# Editing a minibinder against a Nephila pilipes metalloendopeptidase

Target, a spider metalloendopeptidase or possibly one domain of it: MKALHNEHGDMRFSPEYRHGAEIKDEKYRWRNNETGKVEIPYYIHSSIRKCYSYIGRVGRAQKLSLGNGCEYVGTIVHEFGHALGLHHEHQRSDRDTYRNVYEKNVTKDQEQNFNKTLPSQELIFTSYDYASIMHYSNYAFSRSPGTLKTMEAKNGTPLDEPYDKPGLTNSDITMVKELYKC

Starting binder, 92 residues: MVLRLNPRRLRLSSDDGEPLIEADPDGPRVFYTLLRAAFTFAAQFRMLDQPDFEPADVEATLDDGVVTARAAGEVIGRVDPDDDDDAVRLRL

Folding the sequences together gives this model.
Amino acid sequence: MKALHNEHGDMRFSPEYRHGAEIKDEKYRWRNNETGKVEIPYYIHSSIRKCYSYIGRVGRAQKLSLGNGCEYVGTIVHEFGHALGLHHEHQRSDRDTYRNVYEKNVTKDQEQNFNKTLPSQELIFTSYDYASIMHYSNYAFSRSPGTLKTMEAKNGTPLDEPYDKPGLTNSDITMVKELYKC
Amino acid sequence: MVLRLNPRRLRLSSDDGEPLIEADPDGPRVFYTLLRAAFTFAAQFRMLDQPDFEPADVEATLDDGVVTARAAGEVIGRVDPDDDDDAVRLRL
């Protein structure tokens, strides 16, 4: 069986989320209605799993998969970002102002990982941040990593993978704080 | 917003103890990496206003059943992973 439409690399979307749903839609944000506090129910399954997270709240206990490829601090912080509702920075609806994509260099059947986040499904509170823990590298999904770039910053800044990053940037922190301030 | 991270269970939970994230890390290396990431994540929200804090070099060690987290050698948190009521707390 081929992958479900709700699988986009390390992101998963609930079936309810993908139609007319937005992270700005409050039901997909974490909120305890009695206390006003933001609360996030998760669980993580073992052993054959890959490194991924559902984006935002799905209304039930949900996977935060920390298996193969998750043995880096930056990777796990990246997945926590997804769990709080952050999308990939390189997939922002305004991404084409800031970076080029080289679709010919992308591994077959991985092209969907470069689809833009729909404007109706995102909130943007910060300038584009090439160093964001949510931004992938020059070789993300490359059919020849190290040789064929799949994306490149227009200003020439090198793009690193989350696993090479120490944690959230100030832009990432601002994004989370703004998303949950309401 | 208040999030709790219980390093033994690698749980993100509410203040009243309801599990929010539950983890079963695949081996001891993933376990210690997840502790380091949880403390890094929590520290970045708690220490944003501190001008000299940097997220690099957050380390976690387990001594006599207590996890101690350090940033640049300075203790930034301790938690007993066997105490269900003990957790790293994140306030946003």
């Amino acid at each position: 069986m081929k992958a479900l439409h709700n699988e986009h690399g390390d992101m998963r979307f609930s079936p309810e989320y993908r139609h007319g749903a937005e992270i700005k839609d409050e039901k997909y944000r974490w909120r305890n209605n009695e206390t006003g506090k933001v609360e996030i129910p998760y669980y993580i399954h073992s052993s054959i799993r890959k490194c991924y997270s559902y984006i935002g709240r799905v209304g039930r206990a949900q996977k935060l998969s920390l298996g193969n490829g998750c043995e880096y601090v930056g990777t796990i912080v990246h997945e926590f970002g997804h769990a709080l509702g952050l999308h990939h920075e390189h997939q922002r609806s305004d991404r084409d102002t800031y970076r080029n994509v080289y679709e010919k260099n992308v591994t077959k059947d991985q092209e969907q990982n470069f689809n833009k986040t729909l404007p109706s499904q995102e909130l943007i509170f910060t300038s584009y941040d090439y160093a964001s823990i949510m931004h992938y590298s020059n070789y993300a999904f490359s059919r020849s990593p190290g040789t064929l770039k799949t994306m490149e910053a227009k200003n020439g800044t090198p793009l690193d993978e989350p696993y090479d990053k120490p944690g959230l940037t100030n832009s990432d922190i601002t994004m989370v704080k703004e998303l949950y301030k309401c | 917003m208040v999030l709790r991270l219980n390093p033994r269970r690698l749980r993100l939970s509410s203040d009243d103890g309801e599990p929010l994230i539950e983890a079963d890390p695949d081996g001891p290396r993933v376990f210690y990496t997840l502790l380091r990431a949880a403390f890094t994540f929590a520290a970045q929200f708690r220490m944003l206003d501190q001008p000299d804090f940097e997220p690099a070099d957050v380390e976690a060690t387990l001594d006599d059943g207590v996890v101690t987290a350090r940033a640049a050698g300075e203790v930034i948190g301790r938690v007993d992973p066997d105490d269900d009521d003990d957790a790293v707390r994140l306030r946003l």

The starting binder lays its first helix across a largely hydrophobic surface. Binder T33, L34, R36 and A37 cover the patch around target V73 and I76, while F41 reaches target F80, L84 and L168. Farther along, binder Q44, F45 and L48 meet the target loop around L168 and the helix bearing I173, V176 and K177.

All structures and binding effects here are computed, and none has been measured. Each variant is built on and compared with the incumbent, the best design so far.

## L12→F

Binder L12, on the second strand, has no stable contact with the target. With phenylalanine there, predicted affinity is about the same, and the starting design remains the incumbent. The ring does reach target I40 and Y42, so added hydrophobic contact is apparently not enough by itself.

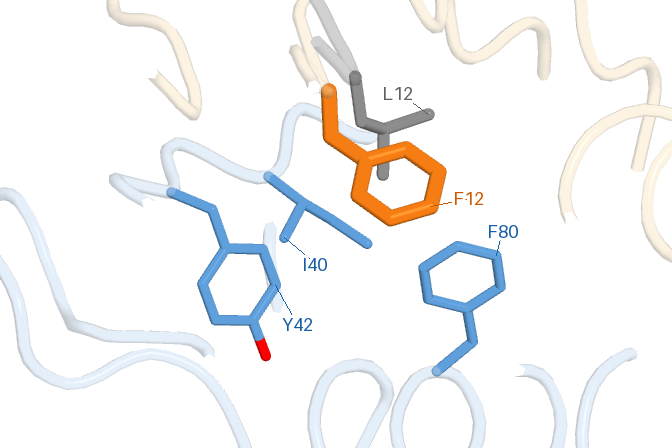
L12→F near target I40, Y42 and F80, with the old side chain gray, the new one orange and target residues blue. Throughout, dashed lines are the polar contacts of just the one model drawn; the text goes by what most predictions agree on, which may be fewer bonds.

## L10→V + D24→E

Binder L10 makes no lasting contact, while D24, on the third strand, has a backbone hydrogen bond with target R49. The predicted effect is neutral, and neither edit is kept. The pose shifts, the R49 bond disappears and binder V30 settles against target L66, changes that may offset each other.

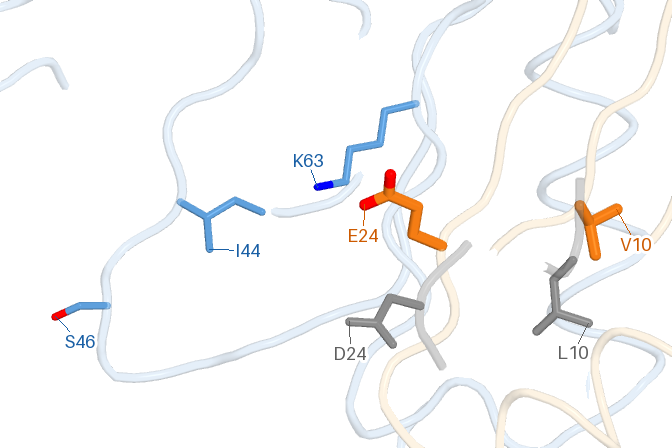
L10→V + D24→E, with target I44, S46 and K63.

## A37→G

Binder A37 sits within the first helix, against target V73 and I76. Glycine is disfavored by the calculation and is dropped. The variant has no reliable pose. Removing the methyl group probably leaves a gap in the hydrophobic contact, and glycine also tends to destabilize helices.

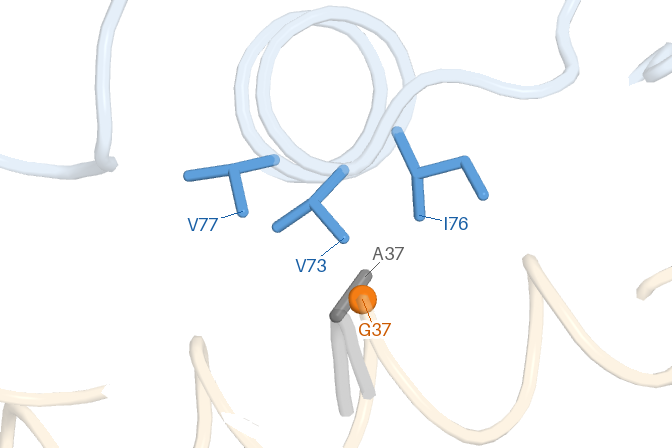
A37→G beside target V73, I76 and V77.

## L34→I + A37→S + F45→Y + L48→V

All four positions lie on the helix's contact face. Binder L34 touches target L66 and I76, A37 touches V73 and I76, F45 spans L168, I173, V176 and K177, and L48 meets I173. The result is a predicted loss, so the incumbent stands. The binder cannot be placed with confidence. Two hydroxyls on a nonpolar face and two β-branched residues in a helix are plausible costs, though none is tested alone.

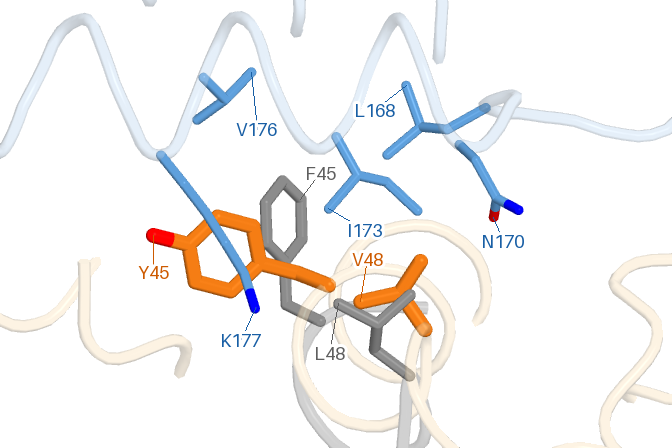
F45→Y and L48→V, with target L168, N170, I173, V176 and K177.

## Q44→F + L48→Y

Binder Q44 lies against target G167 and L168 and hydrogen-bonds to the L168 backbone, while L48 rests on I173. Predicted affinity is far lower, and the pair is discarded. No dependable pose emerges. Phenylalanine cannot replace the amide's hydrogen bond, and two aromatic rings may crowd this end of the site.

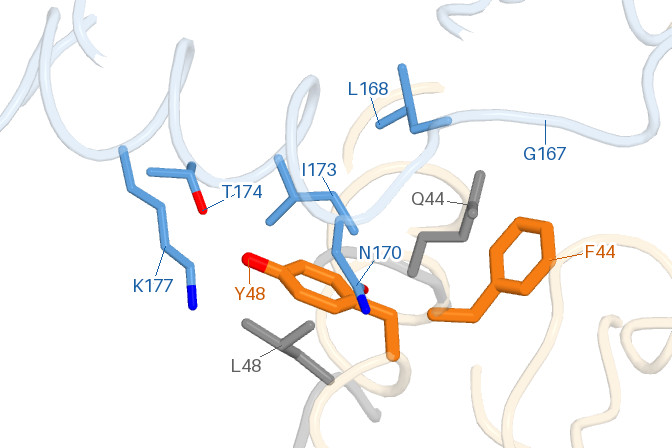
Q44→F + L48→Y laid onto the earlier design's pose, near target G167, L168, I173 and K177.

## D15→K + I21→V

Binder D15 is a loop residue without steady target contact, and I21, on the third strand, grazes target L64 and F80. The calculation finds little difference, leaving the incumbent in place. Binder V21 now touches target Q62 and V30 touches L66. K15 finds no partner, which may be why reversing the charge matters so little.

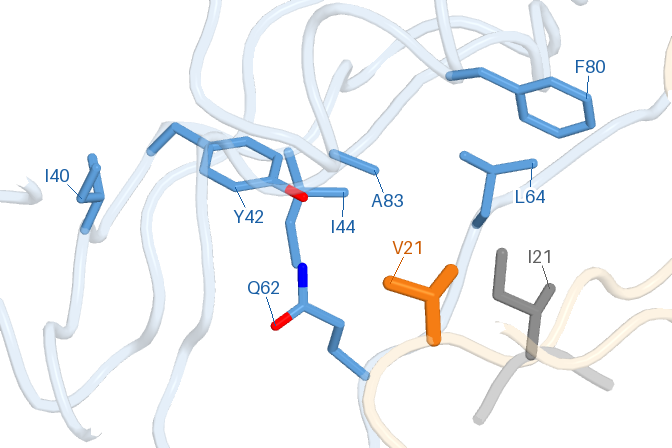
I21→V among target residues including Q62, L64, F80 and A83.

## A23→S

Binder A23, also on the third strand, has no regular partner on the target. Predicted affinity is essentially unchanged, and the edit is not retained. Serine only brushes target I44. Binder L3, F41 and L92 pick up target F80, V77 and C182 respectively, without evident benefit.

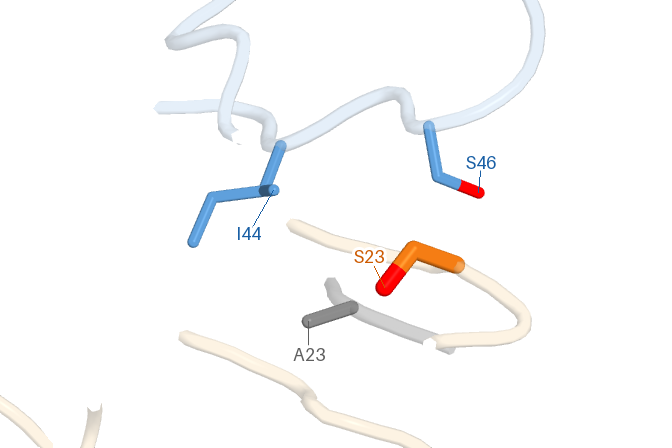
A23→S near target I44 and S46, with the old binder laid onto the new pose.

## M1→R + S13→V + D15→T + P25→D

Binder M1 leans on target Y180 and P25 skims R49, while S13 and D15 make no stable contact. The predicted effect is negative, and the set is rejected. The pose is uncertain. New charges at the two contacting positions could be responsible, but the four edits cannot be separated.

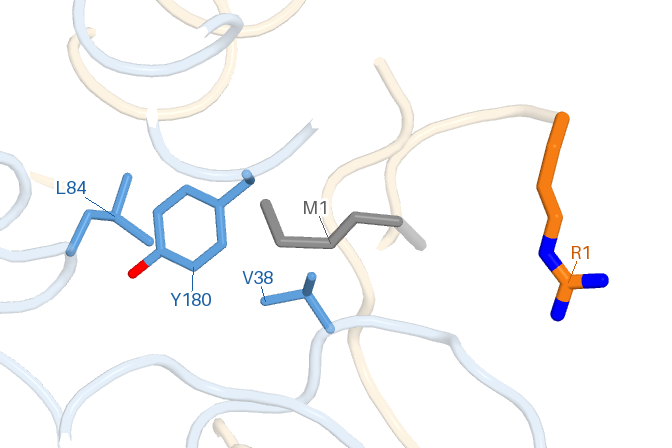
M1→R laid onto the earlier design's pose, with target V38, L84 and Y180.

## E18→R + D24→E + F45→M

Binder E18 sits in a loop with no steady contact, D24 has its backbone bond with target R49, and F45 covers L168, I173, V176 and K177. Together the edits give a predicted gain, and this variant becomes the incumbent.

Binder M45 keeps all of phenylalanine's partners, R18 touches target G59, and the R49 bond is lost. As the pose shifts, binder P19 forms a backbone hydrogen bond with target A61, and L20 packs against L84 and Y180. Flexible methionine may let the binder settle differently, although no edit can be credited individually.

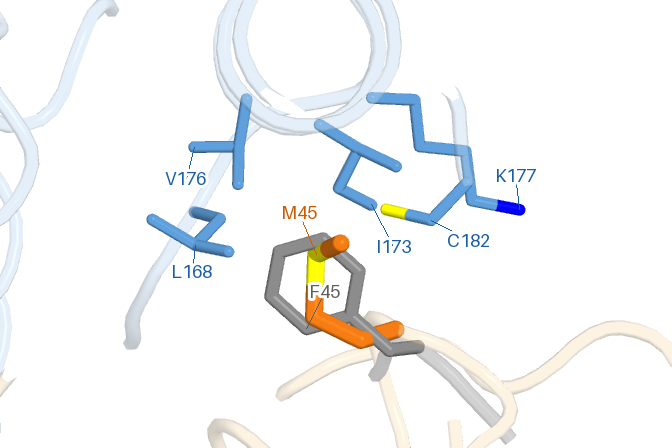
F45→M with target L168, I173, V176, K177 and C182.

## P25→A

In the new incumbent, binder P25 lightly touches target L66. Alanine is favored by the calculation and is carried forward. Its own contact with L66 stays marginal, but the pose moves: binder E24 gains backbone hydrogen bonds with target L64 and L66, and A38 meets F80. Removing proline's ring probably frees the binder's third strand to pair with the target strand, as in a shared β-sheet.

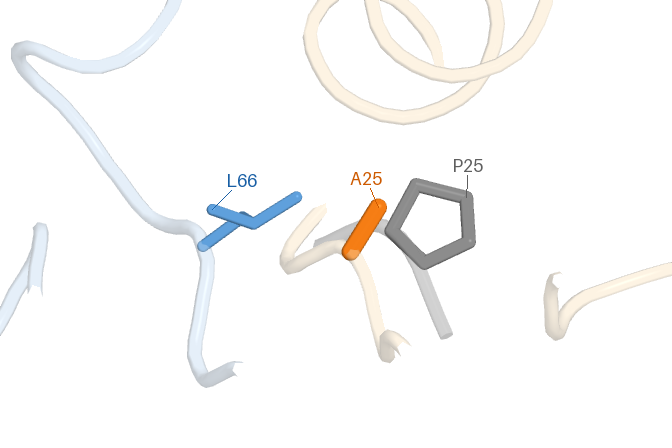
P25→A beside target L66.

## L20→W + E24→F

Both residues now pair with the target strand through their backbones, binder L20 with Q62 and E24 with L64 and L66. The L20 side chain also contacts target L84. The predicted loss is large, and the incumbent is unchanged.

The backbone bonds survive, and the rings find many partners: binder W20 reaches target W30, P41, R57, G59 and R60, while F24 reaches H45, S47, I48 and K63. However, the pose shifts, binder positions 20 and 21 both leave target L84, and P19 and T40 lose A61 and V73. The added bulk seems to displace better-fitting contacts.

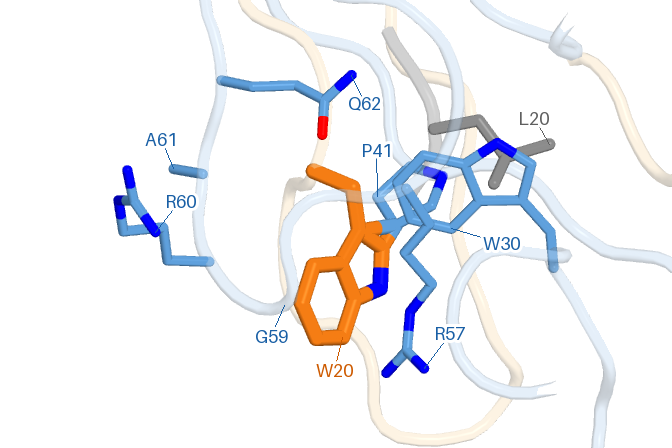
L20→W with target W30, P41, R57 and G59 to Q62, the old binder laid onto the new pose.

## E24→K + A25→E + R36→N + Q44→D

Binder E24 pairs with target L64 and L66, A25 grazes L66, and R36 lies on V73. Binder Q44 packs against target G167 and L168 and bonds to the backbones of P166 and L168. Predicted affinity falls sharply, so none of these edits is kept. There is no trustworthy pose to inspect. Aspartate is shorter than glutamine and cannot donate hydrogen bonds to backbone carbonyls, but the other edits may contribute too.

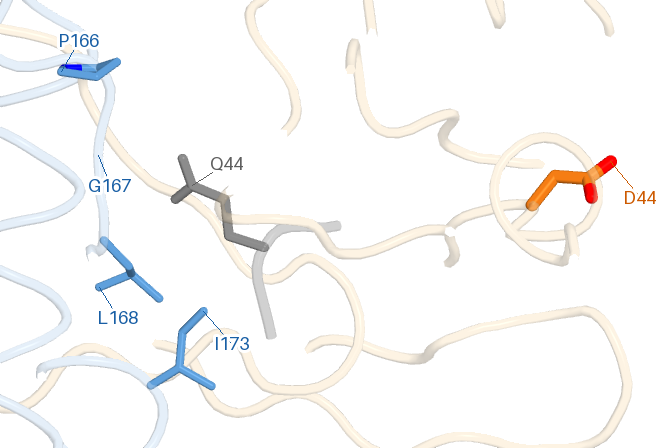
Q44→D laid onto the earlier design's pose, with target P166, G167, L168 and I173.

## F31→R + T40→I + R46→Q + P81→A

Of these binder residues, only T40 has a steady contact, with target V73. Predicted affinity is higher, and all four edits enter the incumbent.

Binder I40 keeps the V73 contact, and the other three still make none. In the shifted pose, binder Q44 gains target I173 but loses its P166 bond, M45 leaves I173, and A38 leaves F80. Isoleucine is a natural match for valine, though the other edits could act through the binder's fold.

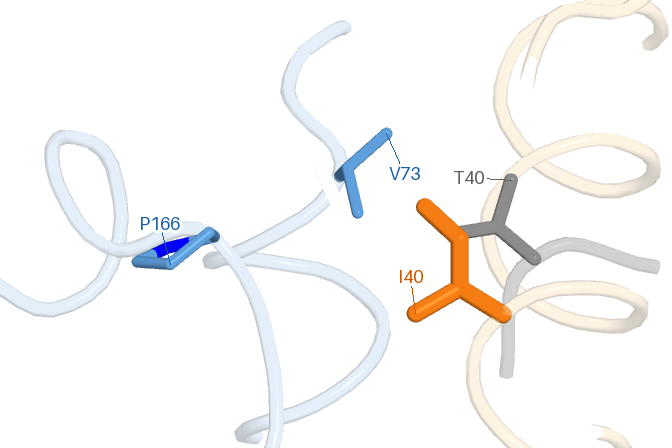
T40→I near target V73 and P166, with the old binder laid onto the new pose.

## L10→S

Binder L10, initially without a partner, now packs against target F80. The predicted effect of serine is strongly negative, and leucine stays.

Serine loses F80, and the pose changes. Binder L12 and L20 come off target L84, and P19 comes off A61. New contacts from binder M45 and P55 to target I173, and from E54 to N170, do not compensate. Position 10 seems to need a hydrophobic side chain in this pose. The earlier neutral variant with valine kept that character and came before the F80 contact formed.

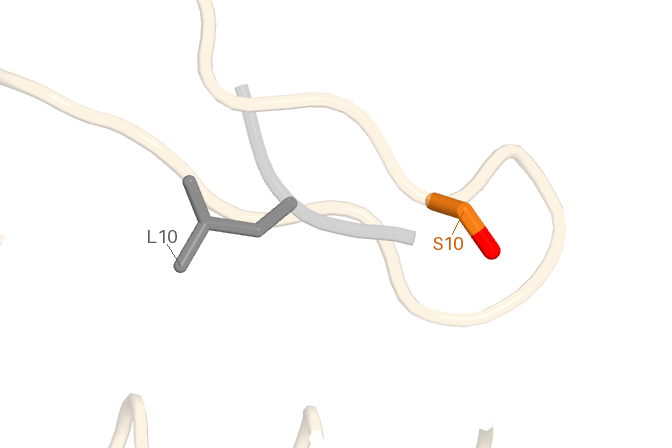
L10→S with the old binder laid onto the new pose and no target residue close enough to draw.

## V2→I + A69→G

Binder V2 and A69 lie on the first and fifth strands, neither in steady contact with the target. The calculation favors the pair, which joins the incumbent. Neither new residue makes a stable contact either, so the interface does not explain the predicted gain.

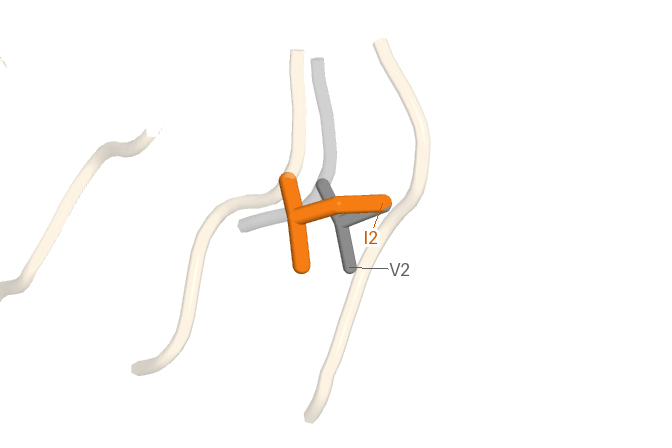
V2→I, with no target residue close enough to draw.

## The resulting design

The best design overall is this last variant: MILRLNPRRLRLSSDDGRPLIEAEADGPRVRYTLLRAAFIFAAQMQMLDQPDFEPADVEATLDDGVVTGRAAGEVIGRVDADDDDDAVRLRL

It carries V2→I + E18→R + D24→E + P25→A + F31→R + T40→I + F45→M + R46→Q + A69→G + P81→A. Its predicted affinity is far higher than that of the starting binder, and its interface is modelled with confidence.

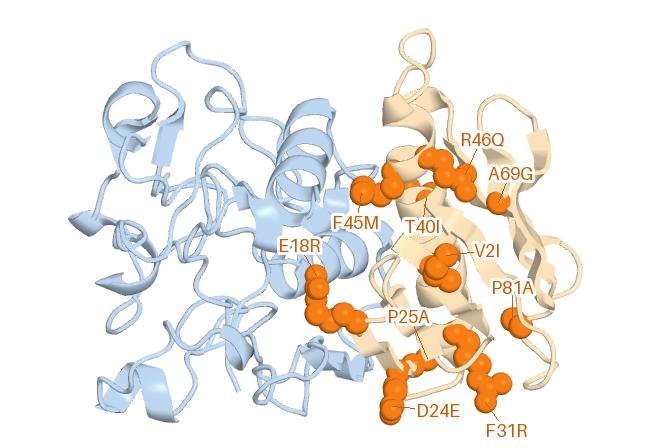
The final complex, target pale blue and binder pale orange, with side chains that differ from the start as orange spheres.

## What the target wants

The predictions favor a binder that combines a closely fitting helix with a paired strand. On the helix, binder T33, L34, A37 and I40 cover the patch around target V73 and I76, with small, nonpolar alanine preferred at 37. Binder F41 supplies an aromatic ring to target F80, L84 and L168. Binder Q44 offers an amide to the L168 backbone, and hydrophobic M45 and L48 together cover target I173, V176 and K177. At the helix's start, binder R29 forms a salt bridge with target E71, though no variant tests it.

Along the strand, the backbones of binder L20, E22, E24 and D26 bond to target Q62, L64 and L66, a pairing favored by alanine over proline at 25. Aliphatic binder L10, L12, L20 and I21 enclose the patch around target F80 and L84.

The clearest predicted liabilities, each tested alone, are glycine at binder position 37 and serine at 10. Combined variants also argue against aromatic pairs at 20 and 24 or at 44 and 48, and more tentatively against acidic residues at 25 or 44. Extra contacts bring no predicted benefit when they cost the existing fit.